This thread walks through a 66-residue minibinder against a WXG100 family type VII secretion target from Micromonosporaceae, one round of mutations at a time. Everything here, structures and outcomes alike, is a model prediction, so experiments could tell a different story.

The target sequence: MATMNLQIDAAQLRAALSEFQQYSAQVEAIRKTVDGSIRGIGNSWYGPARNSYNNVVDQWLADYQSTVNAPLQNLIVWFGQMIETMETAEAQNS

The starting binder: GWKKVLKIFLRLVRSAKKLGKSDKRIYRKIYKKLKKLALKYAEDEEELEEIEELFEEIEEEIEEMN

In silico complex, binder last:
């Protein structure tokens, strides 16, 4: 049984959600920079060297998306769902 | 629970560290907020003890980012 009494402040939780969304957008912006600017470094190469560089970039992008970006987005979705559940419970108790 | 949330965050921090191109200031900001919420909303003393160990691990990994 939970032993802590928690006071839920929906406004504070909504502000935290907004901050998490802002920070998650910055994590996604890193992915876009790699896909654009970092990939572009290889454009001055030809043949196998260019293909090898693009494969490394593609693998990085896939790994970043699956192990960093998407899990962070999923945590934020979970957090928003938790807030909605708490807000529904508060409304029912009013 | 919050232990699962922090374990997921630890894993993504480790991945970001390994992959490079990271900005640790972003992860510090996310972590600071997650820690505050986890301490406020943890269900009981057992969960608090478990997440204290995770806090230490997460802090070390973020500070080791480039």
């Amino acid at each position: 049984m939970a032993t802590m009494n928690l006071q839920i402040d929906a406004a504070q939780l909504r502000a935290a959600l907004s901050e998490f969304q802002q920070y998650s957008a910055q994590v996604e912006a890193i992915r876009k920079t790699v896909d654009g600017s970092i990939r572009g470094i290889g454009n001055s190469w030809y043949g196998p060297a260019r293909n090898s560089y693009n494969n490394v970039v593609d693998q990085w992008l896939a790994d970043y998306q699956s192990t960093v970006n998407a899990p962070l987005q999923n945590l934020i979705v979970w957090f928003g769902q938790m807030i909605e559940t708490m807000e529904t419970a508060e409304a029912q108790n009013s | 629970g919050w232990k699962k949330v922090l374990k997921i965050f630890l894993r993504l921090v480790r991945s970001a560290k390994k992959l490079g191109k990271s900005d640790k200031r972003i992860y510090r900001k996310i972590y600071k907020k997650l820690k505050k919420l986890a301490l406020k909303y943890a269900e009981d003393e057992e969960e608090l003890e478990e997440i204290e160990e995770l806090f230490e691990e997460i802090e070390e990994e973020i500070e080791e980012m480039n």

The starting binder lays two helices across the target's helices, joined by a short loop around Leu19. On helix 1, Trp2, Val5, Ile8, Phe9 and Leu12 form a greasy stripe over the target's Met82, Trp78, Leu75, Leu72, Pro71 and Val68. In the loop, Leu19 sits among the target's Trp60, Asp63 and Tyr64, and its backbone hydrogen-bonds to Trp60. On helix 2, Ile26, Lys29, Ile30, Lys33, Leu34 and Leu37 run along the target's Tyr23, Phe20 and neighbours, with Lys33 also forming a salt bridge to the target's Glu19. Tyr41, near the end of helix 2, rests on the target's Leu13. The acidic C-terminal stretch makes no listed contact.

The first mutant is p.Ile8Trp/p.Leu34Ile. It is predicted to bind much worse, so the starting design remains the incumbent. Ile8 covers the target's Leu75 from helix 1, and Leu34 covers Phe20 from helix 2. With both changed, the model can't place the binder reliably. Tryptophan is far bulkier than isoleucine and may not fit at position 8, but the pair can't be separated.

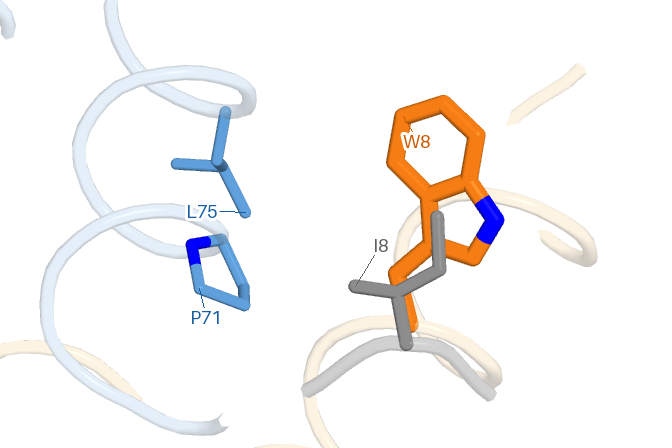
p.Ile8Trp near the target's Pro71 and Leu75, with the old side chain in gray, the new one in orange and the target's residues in blue. Dashes in these pictures mark polar contacts in a single prediction; some don't hold up in repeat predictions, and the text doesn't count them.

Next is p.Leu19Arg, in the loop. The model expects it to be tolerated, with binding about the same, and the incumbent stays. The binder settles in a different pose, where Arg19 leaves the Trp60, Asp63 and Tyr64 cluster, lies against the target's Ile8 and forms a salt bridge with its Asp9. A new charge pairing plausibly offsets the lost greasy contact.

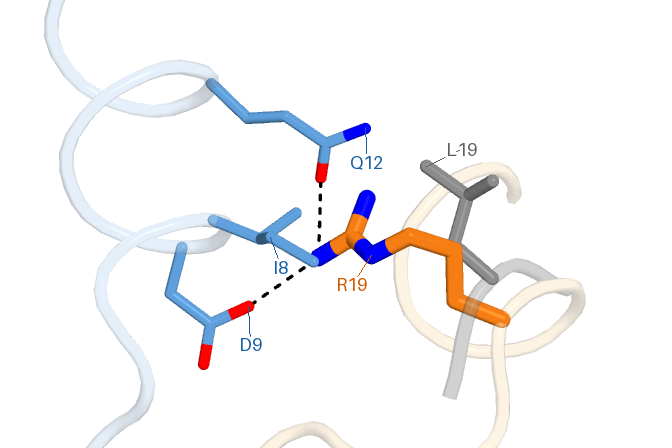
p.Leu19Arg near the target's Ile8, Asp9 and Gln12, with the old binder laid onto the new pose.

The mutant p.Gly20Ala/p.Ala42Glu follows, with both changes in loops. It is far less likely to bind, by the model, and isn't carried forward. Gly20 only grazes the target's Trp60 and Ala42 has no lasting contact, yet the new binder has no dependable pose. The contacts don't explain so large a drop.

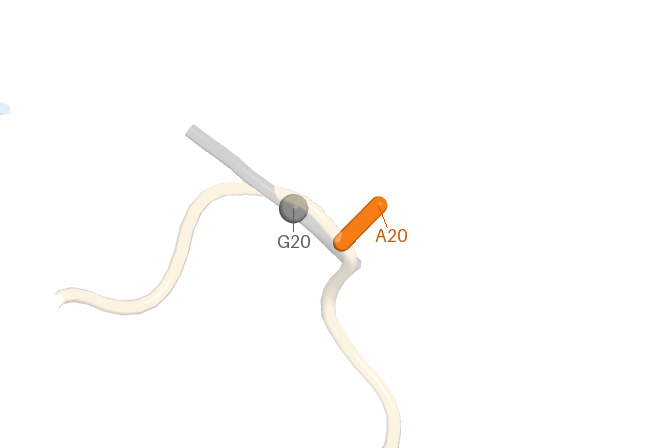
p.Gly20Ala, with no target residue close enough to be drawn.

Now p.Gly1Gln, at the N-terminus. This mutation is predicted to diminish binding, and the incumbent holds. Gly1 has no steady partner. Gln1 gains only a glancing contact with the target's Trp78, while the whole pose shifts. A polar side chain gets little from that aromatic surface, which may be part of the reason.

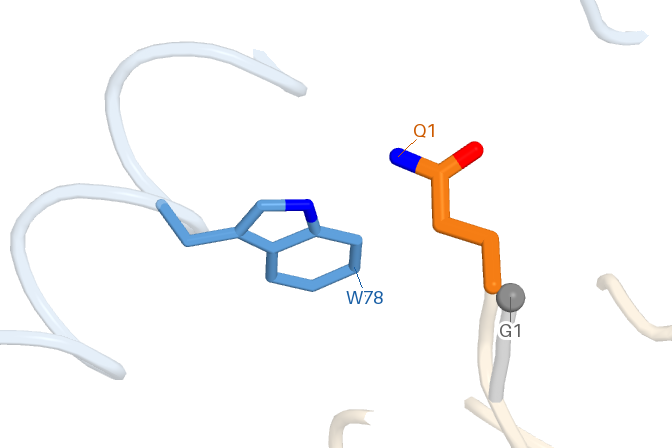
p.Gly1Gln near the target's Trp78.

The loop is changed again in p.Leu19Pro/p.Tyr31Phe. The pair is predicted to bind worse, leaving the incumbent in place. Pro19 loses the Trp60, Asp63 and Tyr64 contacts and the backbone hydrogen bond, and merely brushes the target's Gln12 in a different pose. Residue 31, on helix 2, has no steady contact before or after. The smaller proline offers less greasy surface than leucine, a likely handicap, though the two changes are not tested apart.

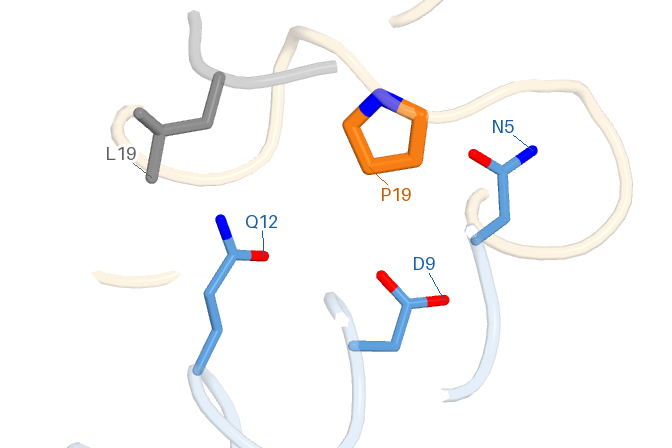
p.Leu19Pro near the target's Asn5, Asp9 and Gln12, with the old binder laid onto the new pose.

A broader mutant combines p.Leu12Ala/p.Leu34Phe/p.Leu37Arg/p.Tyr41Ile. It is expected to hurt binding badly, and the incumbent is kept. Leu12 covers the target's Val68, Pro71 and Leu72; Leu34 sits on Phe20; Leu37 on Phe20 and Phe79; Tyr41 on Leu13. None of the replacements can be placed with confidence. Trimming Leu12 and putting a charge at 37 both look costly on a greasy surface, but the blame can't be divided.

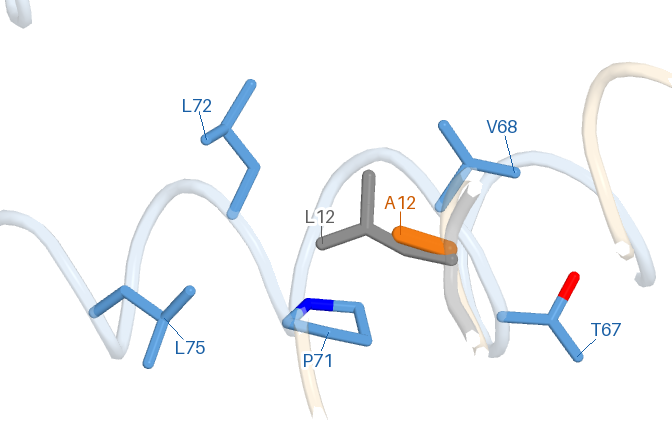
p.Leu12Ala near the target's Thr67, Val68, Pro71, Leu72 and Leu75, with the variant laid onto the earlier design's pose.

Position 8 returns with p.Ile8Pro. The model rates it a much better binder, and it becomes the new incumbent. Pro8 itself gives up the steady contact with the target's Leu75, while nearby Val5 picks that residue up. Proline is smaller than isoleucine, which may let the helix sit more comfortably here, but the contacts alone don't account for such a large gain.

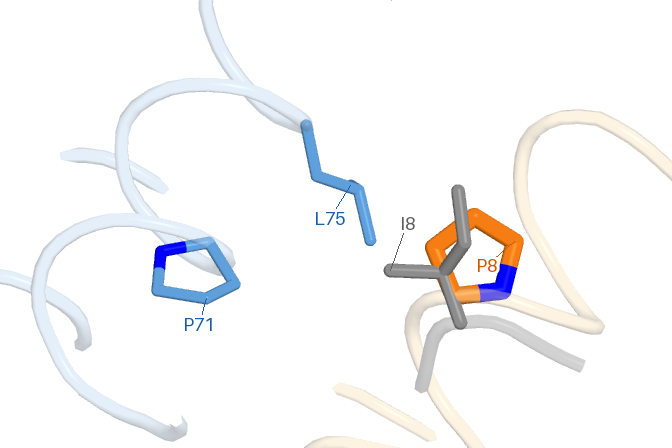
p.Ile8Pro near the target's Pro71 and Leu75.

On that background comes p.Ala16Ser, late in helix 1. It is predicted to be damaging, and the Pro8 design stays on as incumbent. Ala16 rests on the target's Val68. Ser16 ends up in a different pose, with only faint contact to the target's Ile41 and Tyr53. Swapping a methyl group for a polar hydroxyl probably suits Val68 less well.

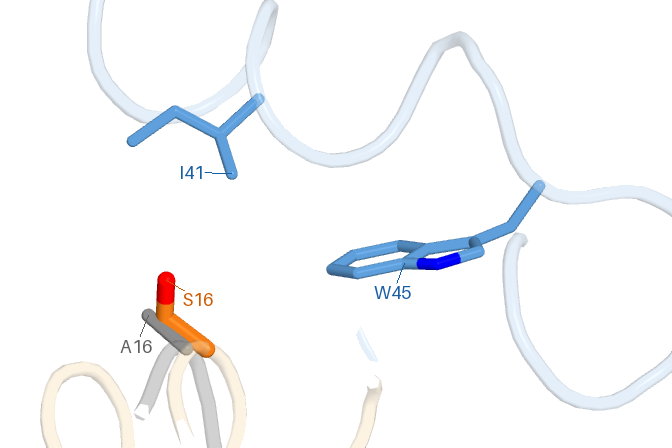
p.Ala16Ser near the target's Ile41 and Trp45, with the old binder laid onto the new pose.

Another four-part mutant is p.Leu12Gly/p.Ser15Trp/p.Ile30Leu/p.Tyr41Phe. Binding is predicted to be far worse, and nothing is carried forward. In the incumbent, Leu12 covers the target's Pro71 and Leu72, Ser15 touches Thr67, and Ile30 lies on Phe20, Tyr23 and Leu72. Tyr41 sits among Ile8, Leu13 and Met86 and hydrogen-bonds to Gln12 and to the backbone of Asp9. The mutant has no trustworthy pose. Phenylalanine lacks the hydroxyl for those hydrogen bonds, and glycine removes Leu12's side chain, so either could contribute.

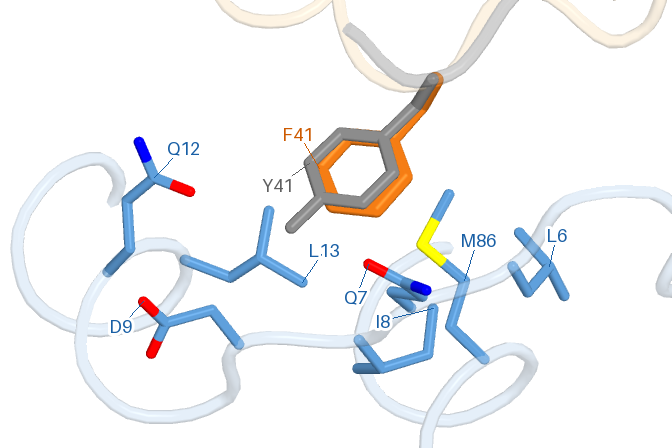
p.Tyr41Phe near the target's Leu6, Gln7, Ile8, Asp9, Gln12, Leu13 and Met86, with the variant laid onto the earlier design's pose.

At the start of helix 2 is p.Ser22Lys/p.Asp23Glu. The pair is predicted to be advantageous and becomes the incumbent. Ser22 has no steady contact and Asp23 only a marginal one with the target's Ile30. Now Lys22 lies along Ile30, while Glu23 reaches both Ile30 and Tyr64 and hydrogen-bonds to Tyr64. Trp2 and Val5 also gain Phe79, although Ser15, Ala16 and the Leu19 backbone each lose a contact. Longer side chains with more reach are a reasonable explanation, shared between the two.

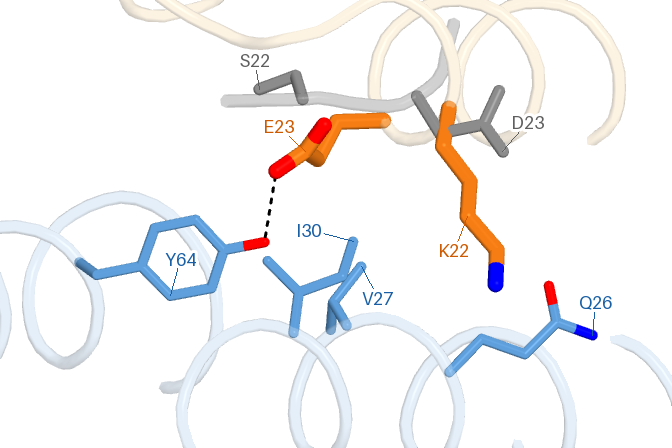
p.Ser22Lys and p.Asp23Glu near the target's Gln26, Val27, Ile30 and Tyr64.

Then p.Pro8Tyr tests an aromatic at position 8. It is much less likely to bind, by the model, so Pro8 stays. This happens despite more contact: Pro8 touches the target's Asn74 and Leu75, and Tyr8 adds Pro71 and Trp78. Val5 loses Phe79. Tyrosine's bulk may be crowding the helix, so extra contact isn't automatically a benefit.

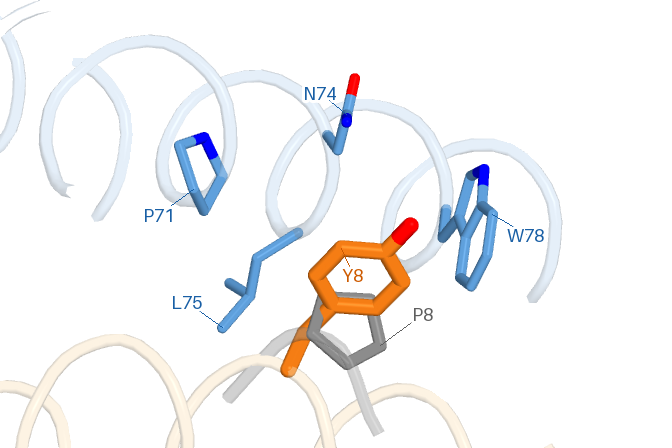
p.Pro8Tyr near the target's Pro71, Asn74, Leu75 and Trp78.

The mutant p.Phe9Leu/p.Ile26Ser/p.Glu43Asp/p.Asp44Phe spreads its changes widely. It is predicted to diminish binding severely, and the incumbent is unchanged. Phe9 covers the target's Leu75, Ile26 sits on Tyr23 and Gln26, Glu43 just reaches Met4, and Asp44 has no steady partner. No reliable pose comes back. Serine is a small polar stand-in for isoleucine's greasy surface, a plausible weakness, but the four changes can't be untangled.

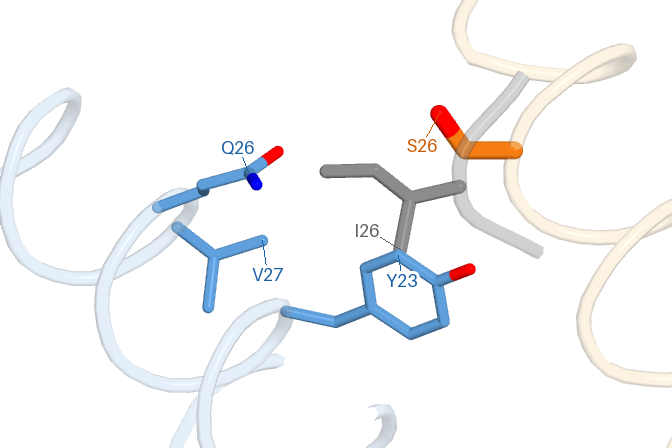
p.Ile26Ser near the target's Tyr23, Gln26 and Val27, with the variant laid onto the earlier design's pose.

Another group is p.Lys4Gln/p.Arg11Gln/p.Leu19Ile/p.Ala42Val. The model expects much worse binding, and the incumbent survives. Lys4's contact with the target's Trp78 weakens, Arg11 and Ala42 lose marginal contacts with Pro71 and Met4, and Ile19 keeps Val68 but drops Tyr64. Val5 and Pro8 also come off Leu75, though Pro8 gains Trp78 and Leu34 gains Phe79. Two positive charges disappear as well; which change matters most is unclear.

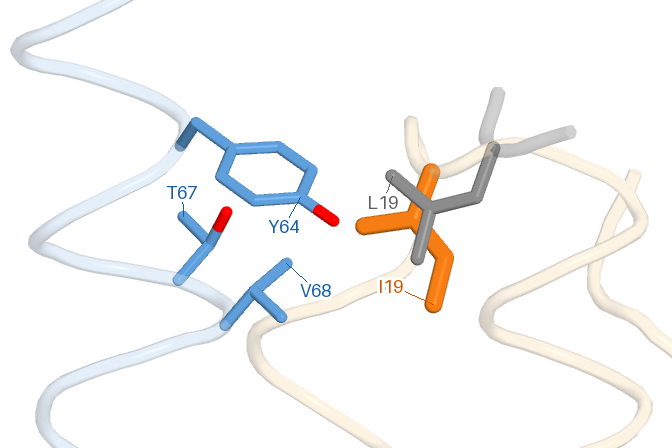
p.Leu19Ile near the target's Tyr64, Thr67 and Val68.

Helix 1 is probed alone by p.Phe9Trp. This single mutation is predicted to be highly damaging, and the incumbent stands. Phe9 rests on the target's Leu75, whereas Trp9 leaves the model without a dependable pose. Tryptophan is larger, and this spot may not have the room.

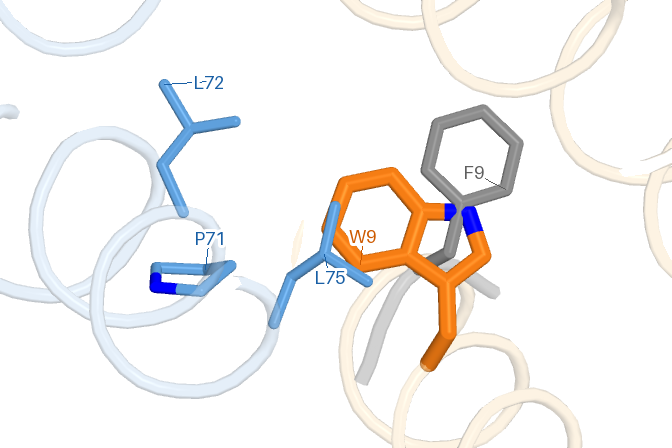
p.Phe9Trp near the target's Pro71, Leu72 and Leu75.

At the other end of that helix is p.Trp2Phe. It is predicted to bind worse, so Trp2 is retained. Trp2 spans the target's Phe79 and Met82, while Phe2 keeps only Met82. Lys4, Pro8 and Leu12 each lose a contact too, against one gain, Leu34 on Phe79. The smaller ring probably covers less of this greasy patch.

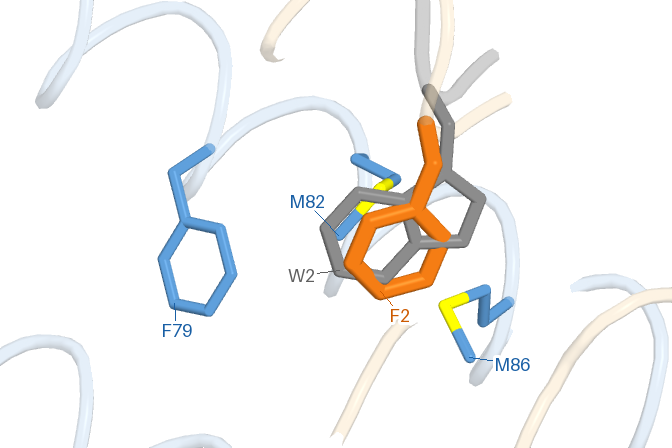
p.Trp2Phe near the target's Phe79, Met82 and Met86.

On helix 2, p.Tyr27Phe removes a single hydroxyl. The model expects it to hurt, and the incumbent remains. Tyr27 skims the target's Val68, and Phe27 skims Val68 and Leu72. Elsewhere, contacts are traded: Lys4 leaves Trp78, Pro8 swaps Leu75 for Trp78, and Leu34 gains Phe79. None of this clearly explains the loss.

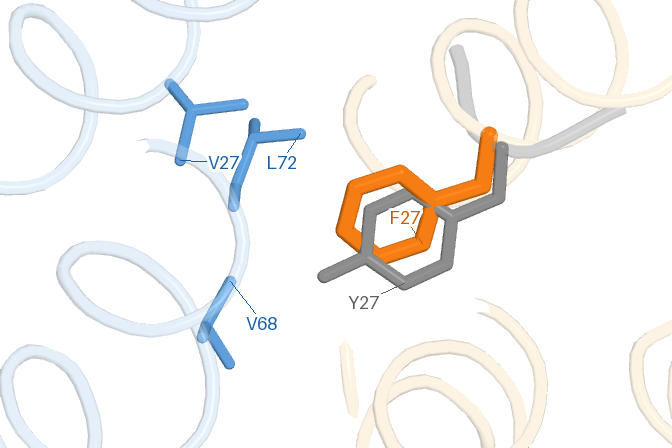
p.Tyr27Phe near the target's Val27, Val68 and Leu72.

Three of the changes in p.Gly1Gln/p.Ala16Ser/p.Leu19Arg/p.Leu37Phe have appeared alone on earlier backgrounds. Together, the four are predicted to boost binding, and this mutant takes over as incumbent. Ser16 now hydrogen-bonds to the backbone of the target's Thr67. Arg19 keeps Tyr64 and Val68 and adds a hydrogen bond to Thr67. Phe37 holds Gln12 and Leu13, exchanging Phe79 for Ala16. Gln1 still only skims Met82. Polar groups meeting Thr67 offer a sensible rationale, but no variant isolates the source of the gain.

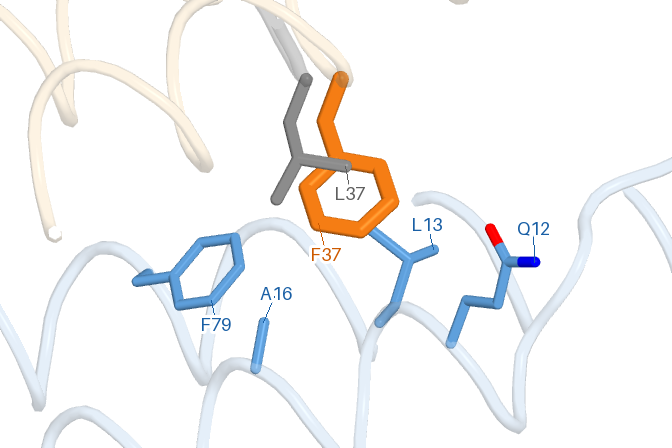
p.Leu37Phe near the target's Gln12, Leu13, Ala16 and Phe79.

From there, p.Trp2Tyr/p.Glu23Gln changes two contact residues. The mutant is predicted to bind far worse, and the incumbent is kept. Trp2 covers the target's Phe79, Met82 and Met86, and Glu23 contacts and hydrogen-bonds to Tyr64. Their replacements have no confident placement. Tyrosine is smaller and more polar than tryptophan, and glutamine loses glutamate's charge; either may matter.

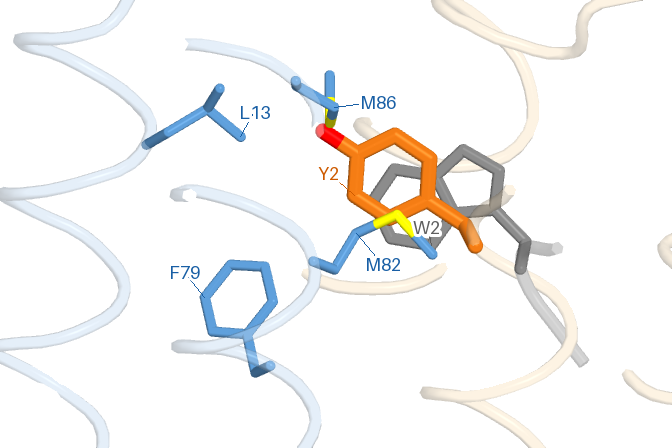
p.Trp2Tyr near the target's Leu13, Phe79, Met82 and Met86, with the variant laid onto the earlier design's pose.

The best design overall is therefore the p.Gly1Gln/p.Ala16Ser/p.Leu19Arg/p.Leu37Phe mutant, which also carries Pro8, Lys22 and Glu23. It is predicted to bind much better than the starting design, with a confidently modelled interface.

The best binder: QWKKVLKPFLRLVRSSKKRGKKEKRIYRKIYKKLKKFALKYAEDEEELEEIEELFEEIEEEIEEMN

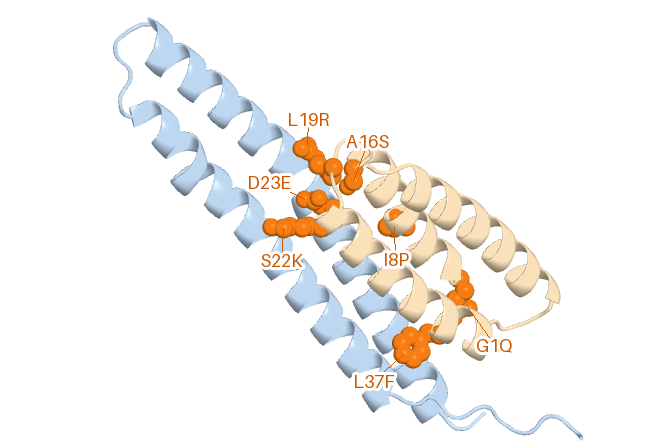
The whole final complex, with the target in pale blue, the binder in pale orange and the side chains that differ from the start as orange spheres.

So what does this target want? The predictions favor a greasy helix 1: a full-sized tryptophan at 2 over the target's Phe79, Met82 and Met86, valine at 5, phenylalanine at 9 on Leu75, and leucine at 12 on Val68, Pro71 and Leu72. Position 8 favors compact proline; tyrosine does badly there alone, and tryptophan does badly alongside another change. Tryptophan at 9 is also best avoided.

Around the loop, polar groups suit the target's Thr67 and Tyr64. Ser15, Ser16, Arg19 and Glu23 all hydrogen-bond there in the best design, and Lys22 lies along Ile30. Context matters, though: serine at 16 looks harmful alone on an earlier background, arginine at 19 merely neutral, and both appear in the best design only as part of a group.

Helix 2 favors greasy residues at 26, 30, 34 and 37 facing Tyr23, Phe20, Phe79 and Leu13, with Lys33 paired to Glu19. Tyr41 combines greasy contact with a hydrogen bond to the backbone of Asp9, so keeping its hydroxyl seems prudent. The warnings against shrinking Leu12, making 26 polar, charging 37 or altering 41 all come from grouped mutations, so treat them as reasonable cautions rather than isolated effects.